User: The target is methionine--tRNA ligase from Nitrososphaeria.

Target sequence: MSKEVPFEEFSRLDIRIGKIVDAQQIAGSKKLIKLTIDIGGVMKTSVAGIGDNYKPDQLSSKLVAIVTNLKPRKVFGIESEVMILAALDGPNVSILQPDKQVSAGSKVT

Starting nanobody, numbered sequentially along the chain: QVQLVESGGGLVQVGGSLRLSCVVSGSGFVRAILGWYRQAPGKRREMVADIDPFGVAEYAGSVKGRFTISRDNAKKTSYLQMNNVKPEDTGVYYCRLEFLDDYWGQGTQVTVSS

Backbone model:
Amino acid sequence: MSKEVPFEEFSRLDIRIGKIVDAQQIAGSKKLIKLTIDIGGVMKTSVAGIGDNYKPDQLSSKLVAIVTNLKPRKVFGIESEVMILAALDGPNVSILQPDKQVSAGSKVT
Amino acid sequence: QVQLVESGGGLVQVGGSLRLSCVVSGSGFVRAILGWYRQAPGKRREMVADIDPFGVAEYAGSVKGRFTISRDNAKKTSYLQMNNVKPEDTGVYYCRLEFLDDYWGQGTQVTVSS
């Protein structure tokens, strides 16, 4: 069982809804997809290992929950600036989306 | 509190193999970036490999093709498989967990001998 965390530690994460405006498979990798994500007028890059479950054309225009304030990480020479949130169920990966339509940049709590 | 315990270090012959393990207690493992760093005598601690929650790994150029990082979320364990080791791989190896804060193990010595 995971140890409980104080609410203050949770509140340090900046979690928002982003809109995927572009998705491209990374050359040389079937698993890695480069996402360009609109976060209410600011474009950010995410590199995500979701290609076993998604093709790039399935992702365009989708909303997704993202964490915006993690340290960037370079993946295949690409700076990944934000991290998408997904459910991990063995080999299955499912991106998290809002149940109802909301604006890009909306805060998640 | 988050604690990291490395194991598997020791003496290994040039060209040989060694597997390091890092068992994590506490919360945050599944969401974290897990890393391995090393420090040779008189040198700065340098990144060797890391792996994100999706299983996407990155490697220092000096170890690419020879080392493999992996994670087992069920066991809360990070592994570094070191193959075809070279004398320059000698050093103290530290595991790292990066989520809300950075957490480090106390290190395990790897010595490559001819």

Expert: All structures and binding effects here are computed predictions, not measurements.

User: The first candidate is R31F/E58L/F99N. R31 in CDR1 has no steady contact, E58 in CDR2 lies against the target's K74 and V75 and hydrogen-bonds to its F76 backbone, and F99 in CDR3 grazes its L13 and L70. How would this change predicted engagement?

Expert: It strengthens predicted engagement, making this the incumbent. F31 meets the target's L13, M83 and L85, L58 rests on R73 and V75, and N99 brushes L70 and K71. The binder's L100 trades E9 for N69 and L70. Covering more nonpolar surface probably helps, though no single change can be credited.

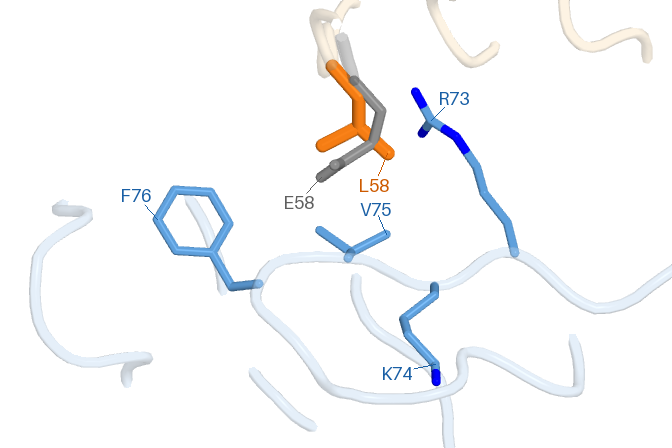
E58L beside the target's R73, K74, V75 and F76, with the old side chain gray, the new one orange and target residues blue. These views use one predicted model apiece and draw its polar contacts as dashes; the text follows the consensus of the predictions, so the two can differ.

User: L100 in CDR3 sits against the target's R12, L13, N69 and L70. Assume L100F is introduced. Is binding predicted to drop?

Expert: Yes, it is predicted to drop sharply, so the incumbent stays. No reliable bound arrangement emerges. The ring may suit this site less well than a smaller, branched leucine.

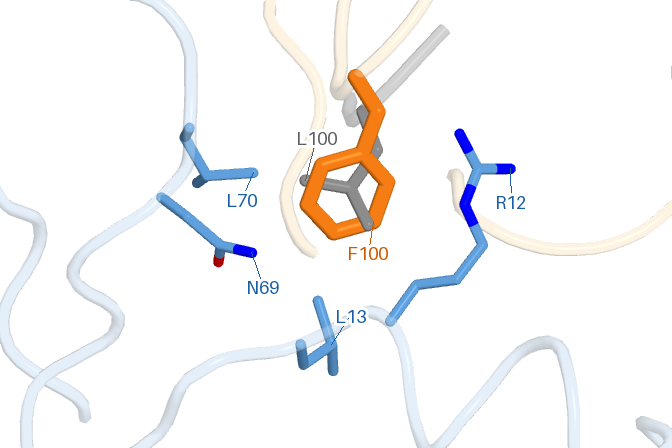
L100F with the target's R12, L13, N69 and L70.

User: I33 in CDR1 touches the target's R73, while F54 in CDR2 covers its I50, I84, A86, L88 and V93. Does I33G/F54L give better predicted affinity than the incumbent?

Expert: No, far poorer predicted affinity, with no dependable pose. Glycine removes a side chain beside the target's R73 and leucine reshapes a hydrophobic contact. Either could be responsible.

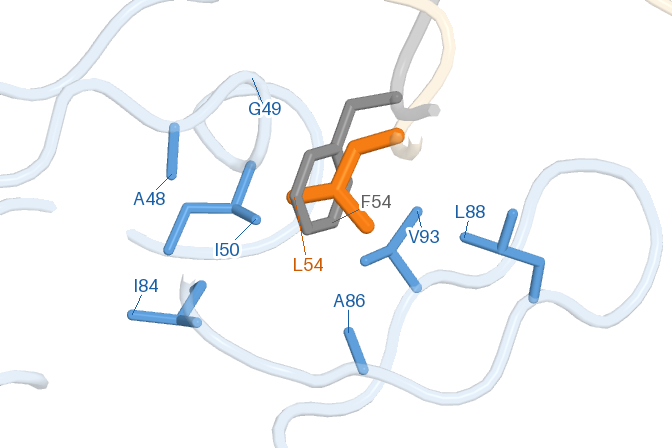
F54L among the target's I50, I84, A86, L88 and V93.

User: How would G28L/F54M/D102T alter modelled engagement? G28 in CDR1 has no lasting contact, F54 covers that hydrophobic patch, and D102 in CDR3 forms a salt bridge with the target's K71.

Expert: Modelled engagement strengthens, and all three changes carry forward. L28 reaches the target's E9 and L13, M54 lies on G49, I50 and I84, and T102 hydrogen-bonds to K71. The binder's L58 adds F76, F31 loses M83, and R96 no longer sits near the like-charged K71. Added packing and less repulsion may both contribute.

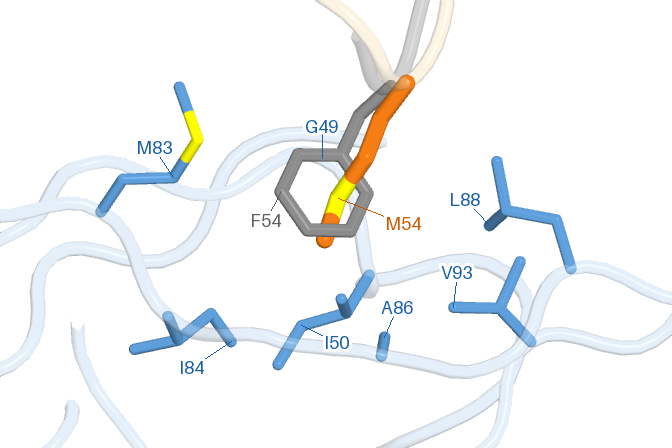
F54M near the target's G49, I50, I84 and L88.

User: L28 now contacts the target's E9 and L13, and F31 its L13, V67 and L85. With L28G/F31S, is binding predicted to fall?

Expert: Yes, a steep fall is predicted, and the pose is uncertain. Both changes strip nonpolar cover from the target's L13. Earlier designs tolerate G28, which casts suspicion on F31S without isolating it.

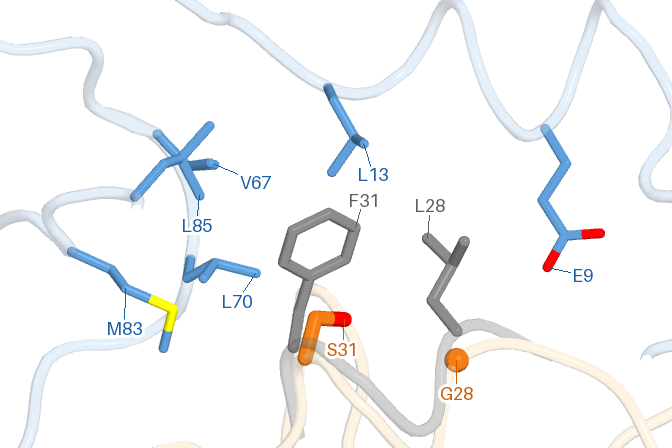
F31S and L28G laid onto the earlier design's pose, near the target's E9, L13, V67 and L85.

User: Is L28H/I51R/L100Y expected to beat the incumbent's affinity? L28 touches the target's E9 and L13, I51 in CDR2 skims R73, and L100 meets R12, L13, N69 and L70.

Expert: No, expected affinity is much poorer, and the binder has no convincing placement. Two leucines become more polar rings, and a positive charge is added near the target's R73. Any of these could hurt.

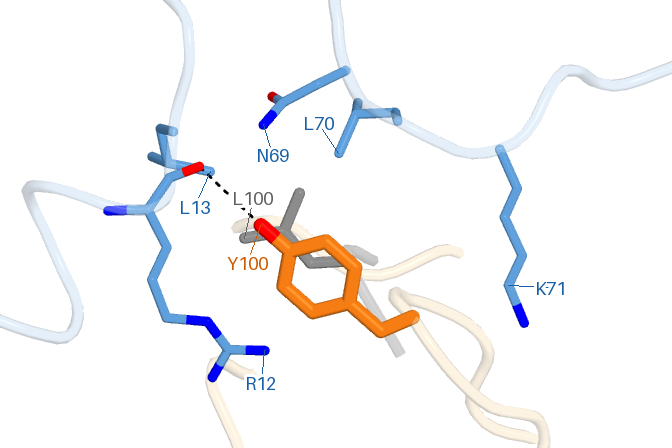
L100Y beside the target's R12, L13, N69 and L70.

User: L58 rests on the target's R73, V75 and F76, and D101 in CDR3 pairs with its R12. What would L58D/D101K do to predicted engagement?

Expert: It weakens predicted engagement, so neither change is kept. D58 only grazes the target's R73 through F76, and K101 puts a positive charge near R12. Lost packing and a salt bridge turned repulsive are both plausible costs.

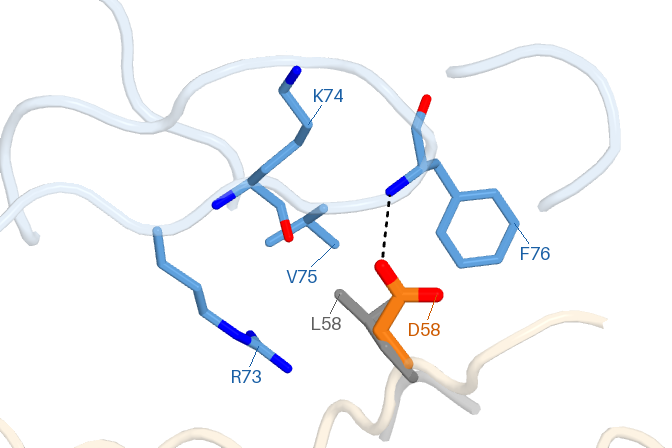
L58D alongside the target's R73, K74, V75 and F76.

User: Suppose D52G/D101L is introduced. D52 in CDR2 lies against the target's R73 and forms a salt bridge with it, as D101 does with R12. Is binding predicted to drop?

Expert: Yes, predicted binding drops a long way, and no trustworthy pose is found. The likely reason is that two target arginines each lose an acidic partner.

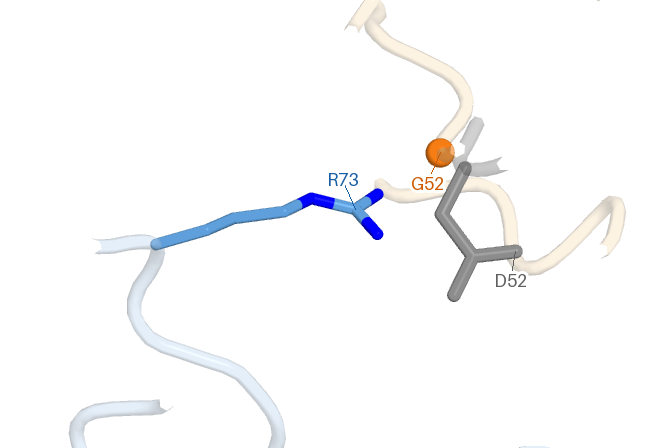
D52G next to the target's R73.

User: F31 contacts the target's L13, V67 and L85. In CDR2, D50 holds its R73 by a salt bridge and a backbone hydrogen bond, while V56 touches L32 and also makes a backbone hydrogen bond to R73. Does F31L/D50T/V56A improve computed affinity?

Expert: No, computed affinity is far poorer. L31 touches the target's L13 and M83, T50 has just a hydrogen bond to R73, and A56 keeps only L32. The binder's D52 and L58 also let go of R73. The network around that arginine seems to unravel, though the smaller residue at 31 may share the blame.

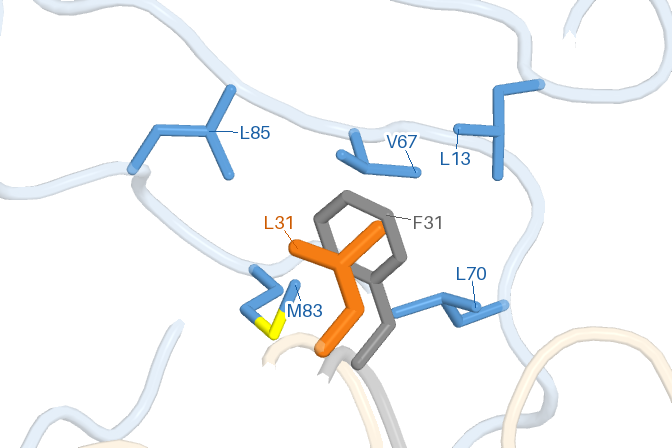
F31L with the target's L13, V67, M83 and L85.

User: I33 leans on the target's R73. How would I33V affect predicted engagement?

Expert: It strengthens predicted engagement and gives a new incumbent. V33 still touches the target's R73, while the binder's D50 loses its backbone hydrogen bond to R73 and T102 its bond to K71. The contacts do not explain the gain, though valine may fit more comfortably.

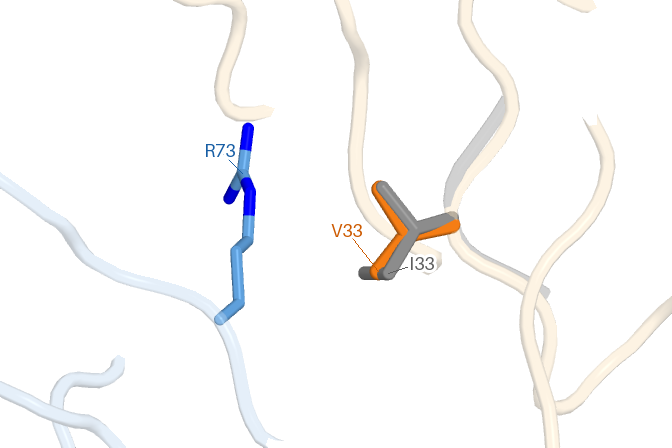
I33V beside the target's R73.

User: L28 touches the target's E9 and L13, now with a backbone hydrogen bond to E9. L58 covers its R73, V75 and F76, and L100 its R12, L13, N69 and L70. Is binding predicted to decline with L28G/L58N/L100F?

Expert: Yes, a large decline is predicted. G28 has no steady contact, N58 hydrogen-bonds to the target's K74 backbone, and F100 retains only R12 and L13. The binder's F31 and M54 also lose contacts. A new salt bridge from its E98 to K71 apparently cannot offset so much lost packing.

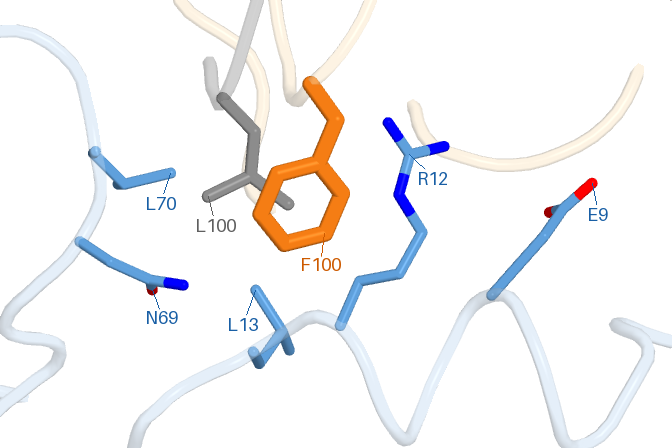
L100F near the target's E9, R12, L13, N69 and L70.

User: F31 lies on the target's L13, V67, L70 and L85, and N99 shares a backbone-to-backbone hydrogen bond with its K71. Does F31L/N99F offer better predicted affinity?

Expert: No, predicted affinity is much poorer. L31 merely brushes the target's M83, while F99 settles on L13 and L70. The binder's L28 leaves L13, and E98 pairs with K71. A ring at 99 seems unable to replace one at 31, though the changes are not separated.

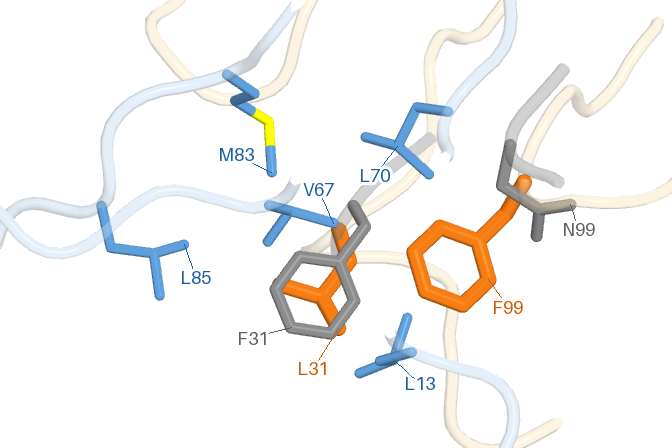
F31L and N99F around the target's L13, V67, L70, M83 and L85.

User: How would L100F alone shift modelled engagement in the present incumbent, where L100 still contacts the target's R12, L13, N69 and L70?

Expert: It weakens modelled engagement. This time F100 keeps the same partners, and the binder's T102 regains its hydrogen bond to the target's K71, so contacts do not account for the loss. Leucine wins in both backgrounds, suggesting a preference for its shape.

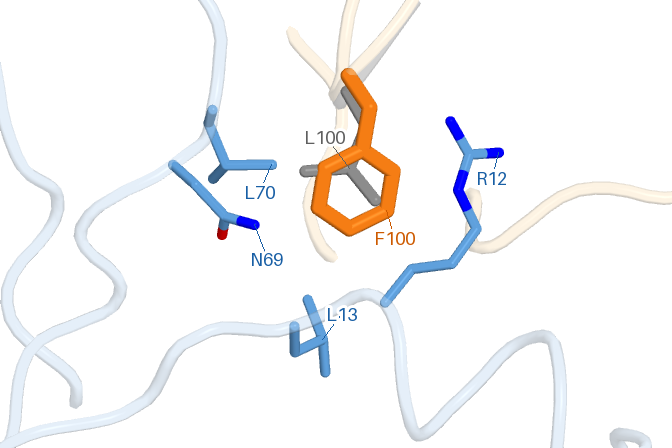
L100F against the target's R12, L13, N69 and L70.

User: Assume L28T/F31L/D52K. L28 contacts the target's E9 and L13, F31 the patch around L13, and D52 pairs with R73. Is binding predicted to drop?

Expert: Yes, it is predicted to drop heavily, with no credible pose. Lysine would probably repel the target's R73, and both CDR1 changes shrink the nonpolar surface offered to L13.

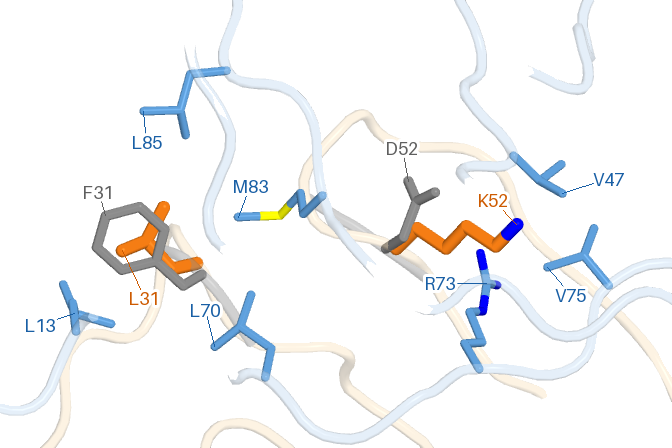
F31L and D52K laid onto the earlier design's pose, near the target's L13, L70, R73 and L85.

User: L58 lies across the target's R73, V75 and F76. Does L58N alone give better expected affinity than the incumbent?

Expert: No, expected affinity is poorer. N58 hydrogen-bonds to the target's K74 backbone instead. The binder's E98 and T102 gain polar links to K71, while N99 loses its backbone bond there. Nonpolar packing at 58 appears worth more than the new hydrogen bond.

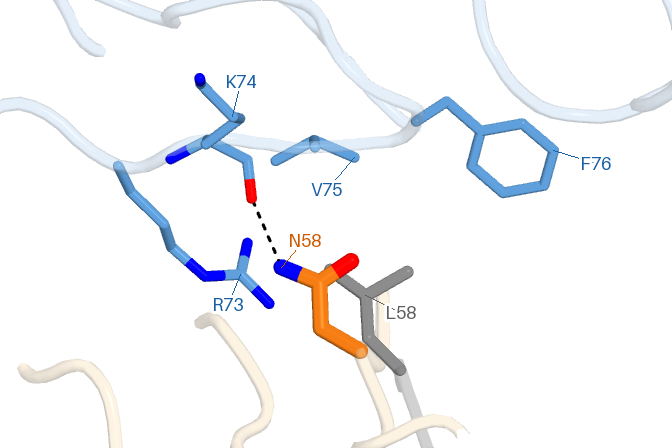
L58N by the target's R73, K74, V75 and F76.

User: M54 contacts the target's G49, I50 and I84, L58 its R73, V75 and F76, and L100 its R12, L13, N69 and L70. How would M54L/L58E/L100N change predicted engagement?

Expert: It greatly weakens predicted engagement, leaving the pose unresolved. Two packing leucines turn polar, and branched leucine may fit 54 less well than flexible methionine. Their separate costs are unknown.

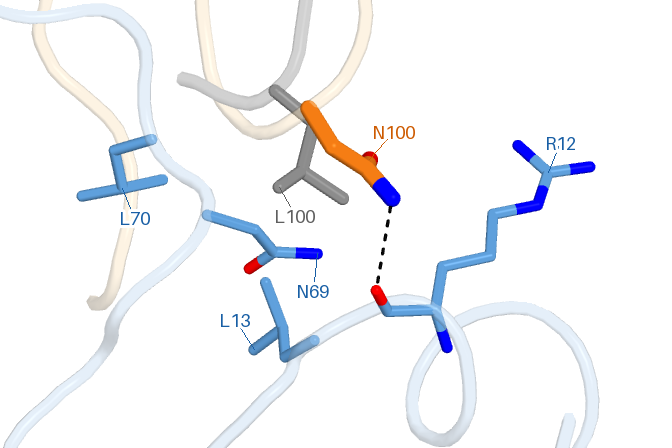
L100N with the target's R12, L13, N69 and L70.

User: A57 in CDR2 grazes the target's R73, and E98 in CDR3 rests against its K71. With A57D/E98D, is binding predicted to drop?

Expert: No, it is predicted to rise, and both changes are kept. D57 still only grazes the target's R73, and D98 stays against K71. The binder's D50 recovers its backbone hydrogen bond to R73, while L28 leaves L13. Extra negative charge near a basic surface may help, but no new salt bridge appears and the cause is unclear.

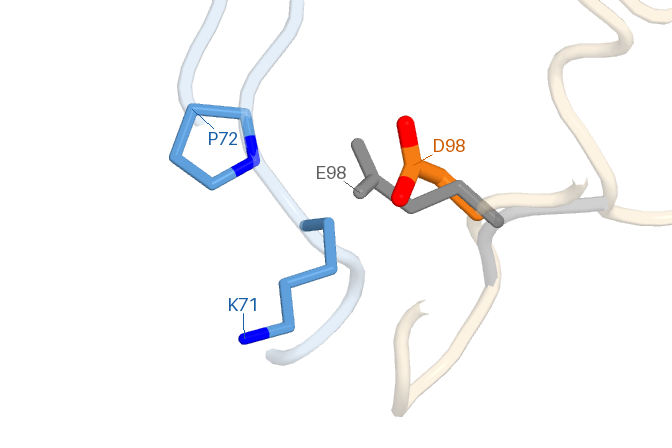
E98D beside the target's K71 and P72.

User: Which design is best overall, and what does this target want?

Expert: That candidate is the best, with a confidently modelled interface and far better predicted binding than the start. It carries G28L/R31F/I33V/F54M/A57D/E58L/E98D/F99N/D102T.

Its sequence is: QVQLVESGGGLVQVGGSLRLSCVVSGSLFVFAVLGWYRQAPGKRREMVADIDPMGVDLYAGSVKGRFTISRDNAKKTSYLQMNNVKPEDTGVYYCRLDNLDTYWGQGTQVTVSS

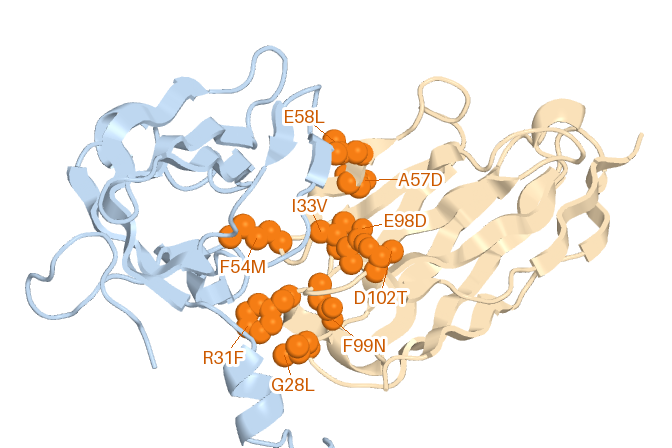
The final complex, with the target pale blue, the binder pale orange and side chains that differ from the start as orange spheres.

The predictions favor acidic partners for the target's arginines: the binder's D50 and D52 for R73, and D101 for R12. Around R73, they prefer valine to isoleucine at binder position 33 and retain V56 with its backbone hydrogen bond. The binder's D98 and the backbone of N99 meet the target's K71, and S27 hydrogen-bonds to its E9.

They also favor well-fitted nonpolar side chains: F31 on the target's L13, V67 and L70, L100 between its R12, L13, N69 and L70, L58 on its R73, V75 and F76, and M54 on its G49 and I50, with P53 against its M83.

Single changes argue against phenylalanine at binder position 100 and asparagine at 58. Combined changes suggest, less firmly, avoiding smaller residues at 31, leucine at 54, loss of the acids at 50, 52 and 101, and positive charges facing the target's R12 or R73.